# Design review: an antibody Fv against RimM

The target is the PRC barrel domain of ribosome maturation factor RimM from Chromohalobacter salexigens.

Target sequence: PGDYYWYQLEGLRVETLDGECLGQVNYLFETGANDVLVIRPSEASLDERERLLPFLPDDVIRQVDLDAGRMIVDWDPEF

Starting heavy (HC) and light (LC) chains, each numbered sequentially: VH: QVQLVQSGAEVKKPGSSVKVSCKASGGDFSKYRFHWVRQAPGQGLEWIGRIFPLLAEINYNQKFKGRATITADKSTSTAYMELSSLRSEDTAVYYCARTWFKRVINLDYWGQGTLVTVSS VL: QIQLTQSPSSLSASVGDRVTITCSASSSVRYIYWYQQKPGKAPKAWIYYTSSLYSGVPSRFSGSGSGTDYTLTISSLQPEDFATYYCQQNSANLLTFGGGTKVEIK

Predicted starting complex, target first:
């Protein structure tokens, strides 16, 4: 339930806790400390910025709903 | 308790470089973004840049790009700012400050400041 | 980068006066953040998200605005409020500060 293959996350609509759309998961990459989500802008997103989010379950990543195609994140859209 | 302790005051000659350190204690170093802000005597606040150590993500004020280098060392919980090609107008108090990594709020914890004096 | 212009650069006021400071952005920003700074001290967080008071900030302070035009208001100036106030924004991971407004005793 909390473990996902990277391909399952690609394309998910990324929304903040307040319902703001950051875009869609483009791809992930690995650092020595954690995996990183690359979020590309989409038609529904707040702006046209690419964002990097650390993949930290239960901290930054609050919900992954594969059926709804959505990921909820605790992240300020200004970053 | 959260503390940001900066290295001591420096007197530098024009054309040289200075590297200021900022040791953070309290909390998880990787969960914060670290900023450098300077203030020349009698002048306003000027943002130099920011590092988010977890992602090694660095953002610079365009004015300082090419002269400022911001780094962090997670093993010592220390952020650094190096300013090269110093001029007299770089004389200022240099502050480090931090903010929470997930939210944009004020820079709420500030170091004591490091006075850098550039004179011939 | 977004530039923030504070007005006035300085003002003289008496205890009890209503004081209004403006912060104008060169393009639209989501929020403005305010700081209070006293001589020889690091700035203190004062207002976040345009209108929310930081812990310990007296209720006589308020912030408002949207888009490019923002204000900080002190409804009844007190002796401890004589300081310099800075606005700040953080659009697209680039911070800028306003030039500051010095509030002096008349």

All structures and binding effects here come from computation, not from experiment.

## Candidate 1

Mutating HC arginine 33 to histidine, in CDR-H1, leaves predicted affinity about the same. Both side chains rest against target Phe79, which suggests that this contact does not need arginine's length or full charge. The starting design remains the incumbent, the best design so far.

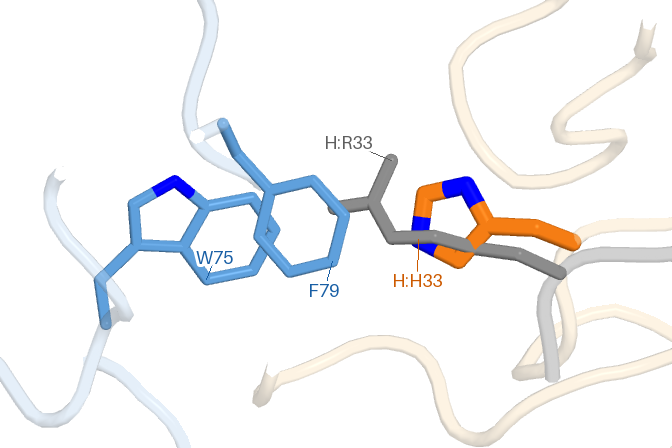
HC arginine 33 (gray) to histidine (orange), with target Trp75 and Phe79 in blue. In every panel, a dashed line is a polar contact in that particular model; the text follows the consensus of the predictions, so the two can differ.

## Candidate 2

This candidate changes HC arginine 33 to tryptophan, HC phenylalanine 52 to glutamate and LC asparagine 90 to arginine, and is predicted to bind far worse. In the incumbent, HC Phe52 (CDR-H2) grazes target Trp75, while LC Asn90 (CDR-L3) grazes target Glu78 and Phe79. The mutant cannot be placed reliably on the target, so no new contacts are available to explain the loss.

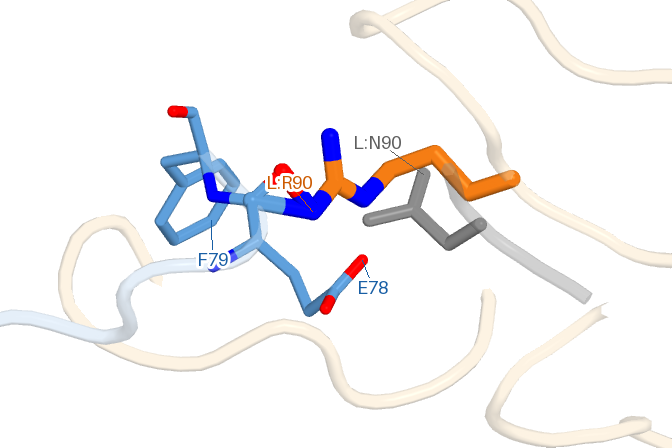
LC asparagine 90 to arginine, with target Glu78 and Phe79.

## Candidate 3

Together, HC leucine 55 to isoleucine, HC isoleucine 105 to leucine and LC alanine 92 to aspartate come out level with the incumbent in the prediction. HC Ile55 (CDR-H2) covers the same hydrophobic patch as leucine: target Val36, Leu52 and Pro54. HC position 105 (CDR-H3) makes no lasting contact either way. LC Asp92 (CDR-L3) adds a salt bridge to target Arg49, but losses elsewhere may offset it, including the hydrogen bond from HC Lys102 to the backbone of target Asp59.

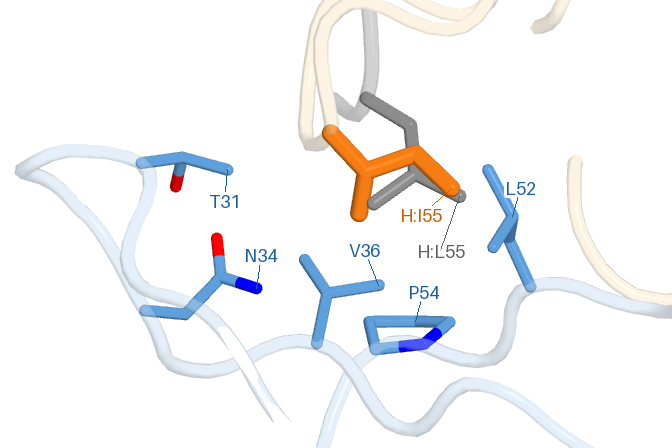
HC leucine 55 to isoleucine, with target Val36, Leu52 and Pro54.

## Candidate 4

With HC arginine 33 to isoleucine and LC asparagine 90 to arginine, the modelled interaction gets much weaker. HC Ile33 still meets target Phe79, and LC Arg90 only brushes target Glu78. In CDR-H3, however, HC Phe101 loses target Leu56, and HC Lys102 loses its packing against target Val60 and Trp75. LC Arg90 is a suspect because candidate 2 shares it, although both candidates also alter HC position 33.

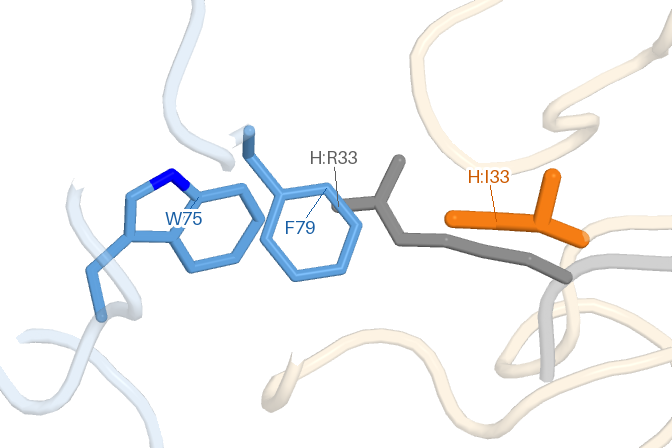
HC arginine 33 to isoleucine, with target Trp75 and Phe79.

## Candidate 5

Pairing HC leucine 55 to isoleucine with LC alanine 92 to asparagine increases predicted affinity slightly. HC Ile55 keeps its hydrophobic patch, and nearby HC Phe52 now lies against target Pro54. LC Asn92 retains alanine's contact with target Arg49 and adds a hydrogen bond through its amide. Neither mutation can be credited alone, and both carry forward in the new incumbent.

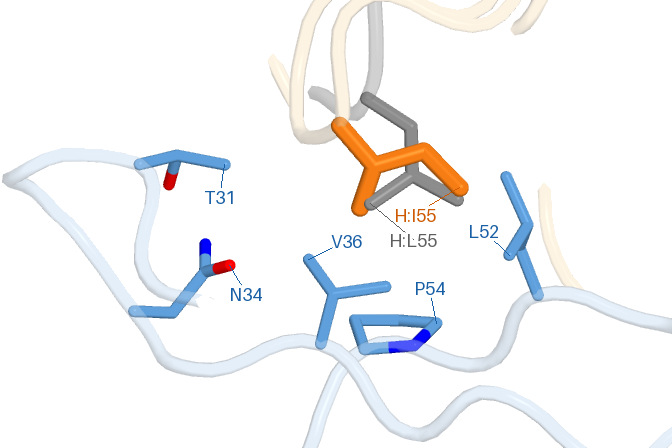
HC leucine 55 to isoleucine, beside target Val36, Leu52 and Pro54.

## Candidate 6

Changing LC asparagine 92 to tyrosine makes little difference to predicted binding. Tyrosine still leans on target Arg49 but gives up the hydrogen bond, so that bond seems to contribute little. The incumbent keeps asparagine.

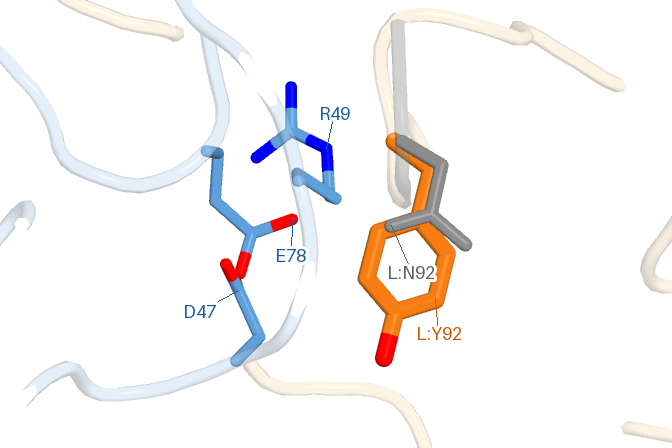
LC asparagine 92 to tyrosine, with target Asp47, Arg49 and Glu78.

## Candidate 7

LC asparagine 92 to glycine is predicted to bind about as well as the incumbent, which stays in place. Without a side chain, contact with target Arg49 nearly vanishes. New hydrogen bonds, from LC Tyr49 to target Asp76 and from LC Asn90 to target Glu78, may compensate, or the position may simply be tolerant.

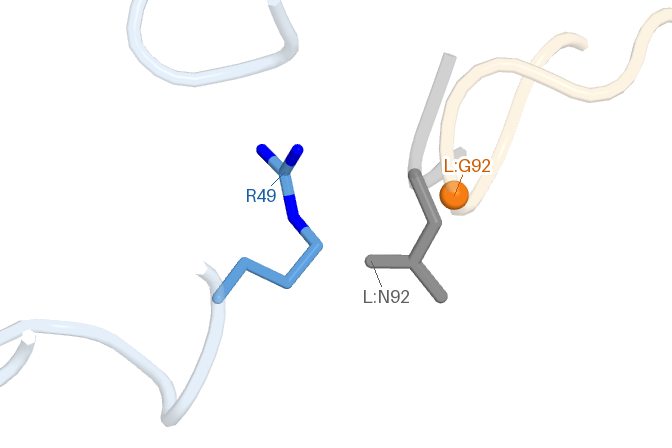
LC asparagine 92 to glycine, with target Arg49.

## Candidate 8

On mutating HC arginine 33 to methionine, predicted affinity decreases. Methionine keeps the contact with target Phe79. Elsewhere, LC Arg30 loses target Glu78 and LC Tyr49 gains a hydrogen bond to target Asp76, shifts that do not clearly explain the result. Since histidine is tolerated, this position may prefer a polar side chain near the target's acidic C-terminal stretch.

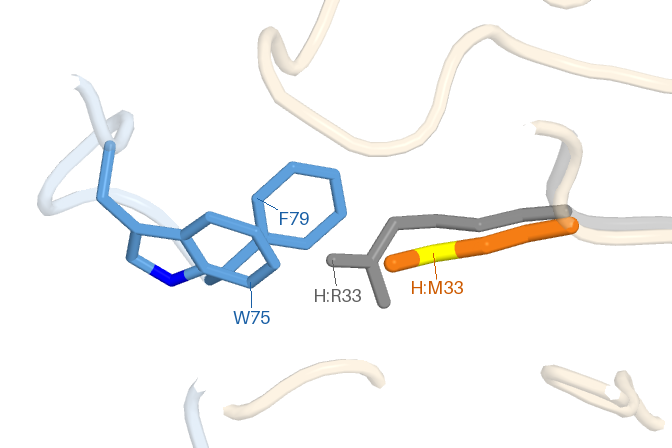
HC arginine 33 to methionine, with target Trp75 and Phe79.

## Candidate 9

HC arginine 50 to methionine, in CDR-H2, leaves the modelled interaction essentially unchanged. Arginine only skims target Phe79 and methionine makes no persistent contact, consistent with a peripheral position. The mutation is not carried forward.

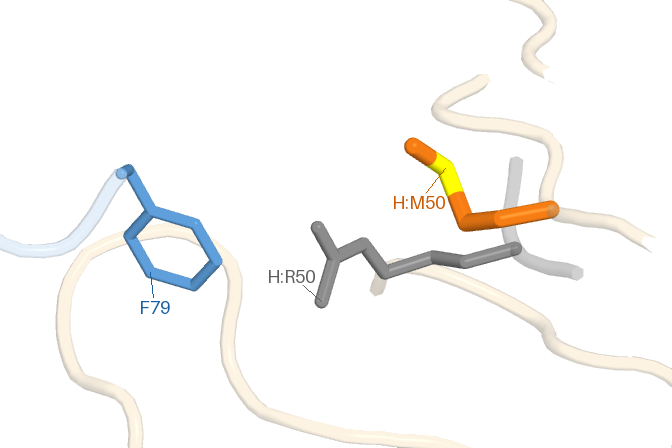
HC arginine 50 to methionine, with target Phe79.

## Candidate 10

Combining HC arginine 33 to valine with HC valine 104 to lysine, in CDR-H3, puts this candidate behind in the prediction. Both positions still touch target Phe79. HC Lys104 keeps the backbone hydrogen bond to target Asp76 and adds a bond to the backbone of target Glu78, while HC Lys102 loses its bond to the backbone of target Asp59. Candidate 8 suggests that a nonpolar HC residue 33 is costly, so lysine's own effect remains unknown.

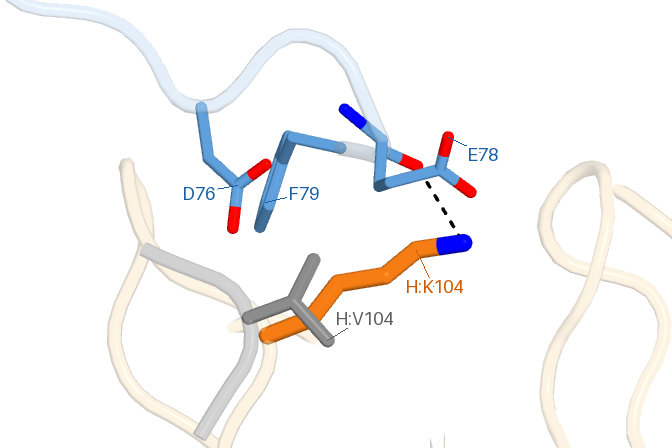
HC valine 104 to lysine, with target Asp76, Glu78 and Phe79.

## Candidate 11

This candidate changes HC arginine 33 to histidine, HC phenylalanine 52 to leucine and HC valine 104 to asparagine, and is predicted to bind better. HC His33 stays against target Phe79. The smaller HC Leu52 leaves target Pro54 and only grazes target Trp75.

HC Asn104 preserves the backbone hydrogen bond to target Asp76 and the contact with target Phe79. It also hydrogen-bonds to target Glu78, which valine's side chain cannot do. LC Tyr31 and LC Tyr33 (CDR-L1) close around the same glutamate, the latter with another hydrogen bond. This polar network plausibly explains the gain, though no mutation is isolated. All three enter the new incumbent.

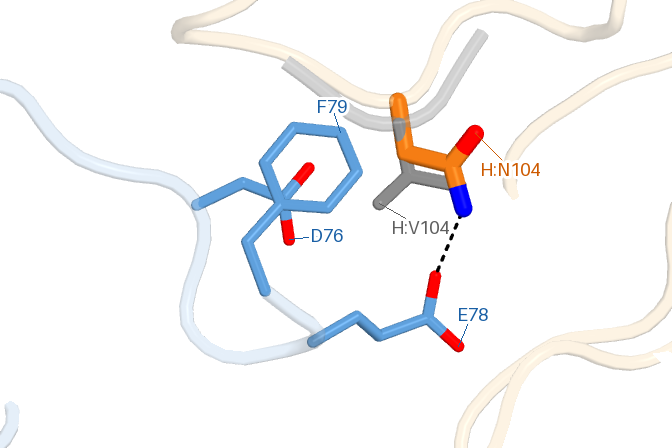
HC valine 104 to asparagine, with target Asp76, Glu78 and Phe79.

## Candidate 12

Reverting HC leucine 52 to phenylalanine and HC asparagine 104 to valine sharply decreases predicted affinity. Both restored residues make more packing contacts: HC Phe52 with target Pro54 and Trp75, and HC Val104 with target Asp76, Glu78 and Phe79. Yet target Glu78 loses the asparagine's hydrogen bond and its contact with LC Tyr31, and HC Phe101 comes off target Pro54.

Because HC His33 remains, the previous gain appears to depend on HC Leu52, HC Asn104 or both. The incumbent keeps the pair.

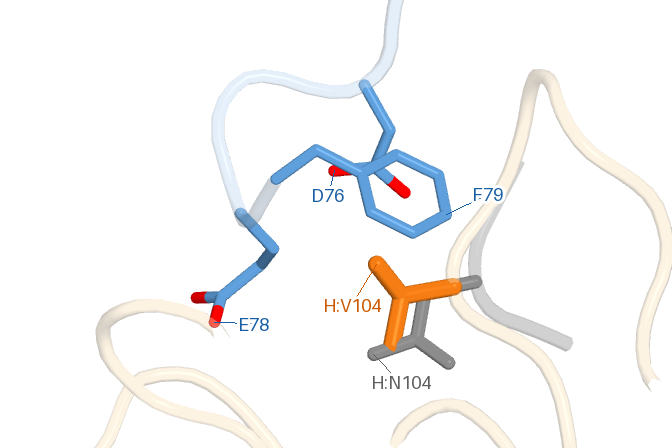
HC asparagine 104 to valine, with target Asp76, Glu78 and Phe79.

## Candidate 13

With HC leucine 54 to isoleucine, in CDR-H2, the modelled interaction gets slightly stronger. The contact with target Pro54 persists, while packing against target Asn34 gives way to a hydrogen bond from the binder's backbone. Isoleucine branches closer to the main chain and may position it for that bond. This candidate becomes the incumbent.

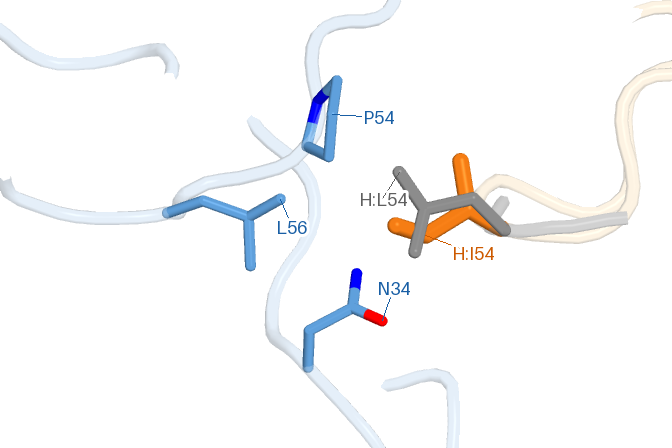
HC leucine 54 to isoleucine, with target Asn34, Pro54 and Leu56.

## Candidate 14

Together, HC histidine 33 to arginine, HC glutamate 57 to lysine and LC asparagine 92 to aspartate come out behind in the prediction. HC Arg33 keeps target Phe79, and LC Asp92 trades the hydrogen bond with target Arg49 for a salt bridge. HC Lys57 (CDR-H2) largely loses glutamate's contact with target Leu52, and the backbone bond from HC Ile54 to target Asn34 disappears. A disturbed CDR-H2 could explain the decline, but the three effects cannot be separated.

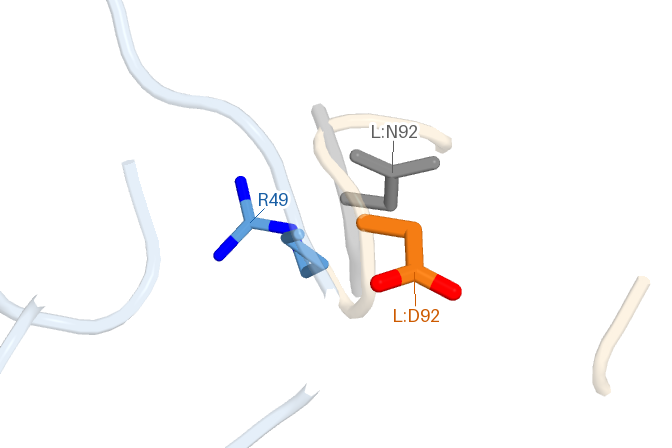
LC asparagine 92 to aspartate, with target Arg49.

## The final design and what the target wants

Candidate 13 is the best overall and is predicted to bind far better than the start, with a confidently modelled interface. It carries HC His33, Leu52, Ile54, Ile55 and Asn104, plus LC Asn92.

Final sequences: VH: QVQLVQSGAEVKKPGSSVKVSCKASGGDFSKYHFHWVRQAPGQGLEWIGRILPIIAEINYNQKFKGRATITADKSTSTAYMELSSLRSEDTAVYYCARTWFKRNINLDYWGQGTLVTVSS VL: QIQLTQSPSSLSASVGDRVTITCSASSSVRYIYWYQQKPGKAPKAWIYYTSSLYSGVPSRFSGSGSGTDYTLTISSLQPEDFATYYCQQNSNNLLTFGGGTKVEIK

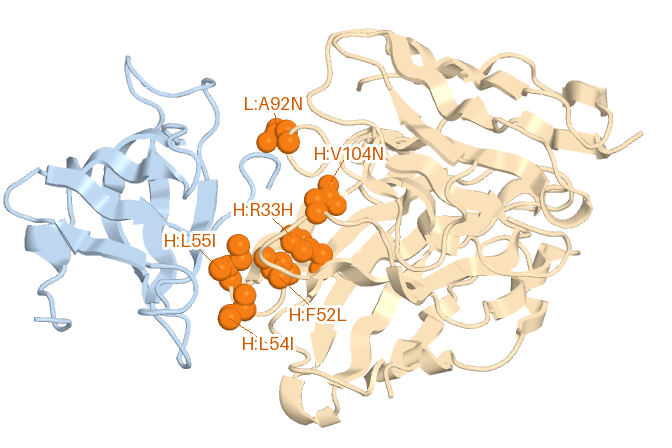
The final complex, with the target pale blue, the binder pale orange and side chains that differ from the start as orange spheres.

The predictions favor a CDR-H3 that combines an aromatic anchor with positive charge. HC Phe101 sits against target Pro54, Leu56, Val60 and Trp75. HC Lys102 forms salt bridges with target Asp59 and Asp74, supported by HC Lys31 and HC Arg103 respectively, while LC Arg30 pairs with target Glu20. None of these positions is mutated, so their importance is inferred from contacts.

Along target Asp76 to Phe79, the predictions favor polar partners that can also pack: histidine or arginine at HC position 33, and asparagine at HC position 104, accompanied by HC Leu52 and flanked by the LC tyrosines. The patch of target Val36, Leu52 and Pro54 suits branched hydrophobic residues at HC positions 54 and 55, with a slight predicted edge for isoleucine at 54. LC position 92 appears permissive, and neither candidate with a salt bridge there comes out ahead.

The predictions argue against methionine at HC position 33 and against restoring HC Phe52 and Val104 together. Other hydrophobic residues at HC position 33, LC Arg90 and HC Lys57 also warrant caution, although each appears only in combination with other mutations.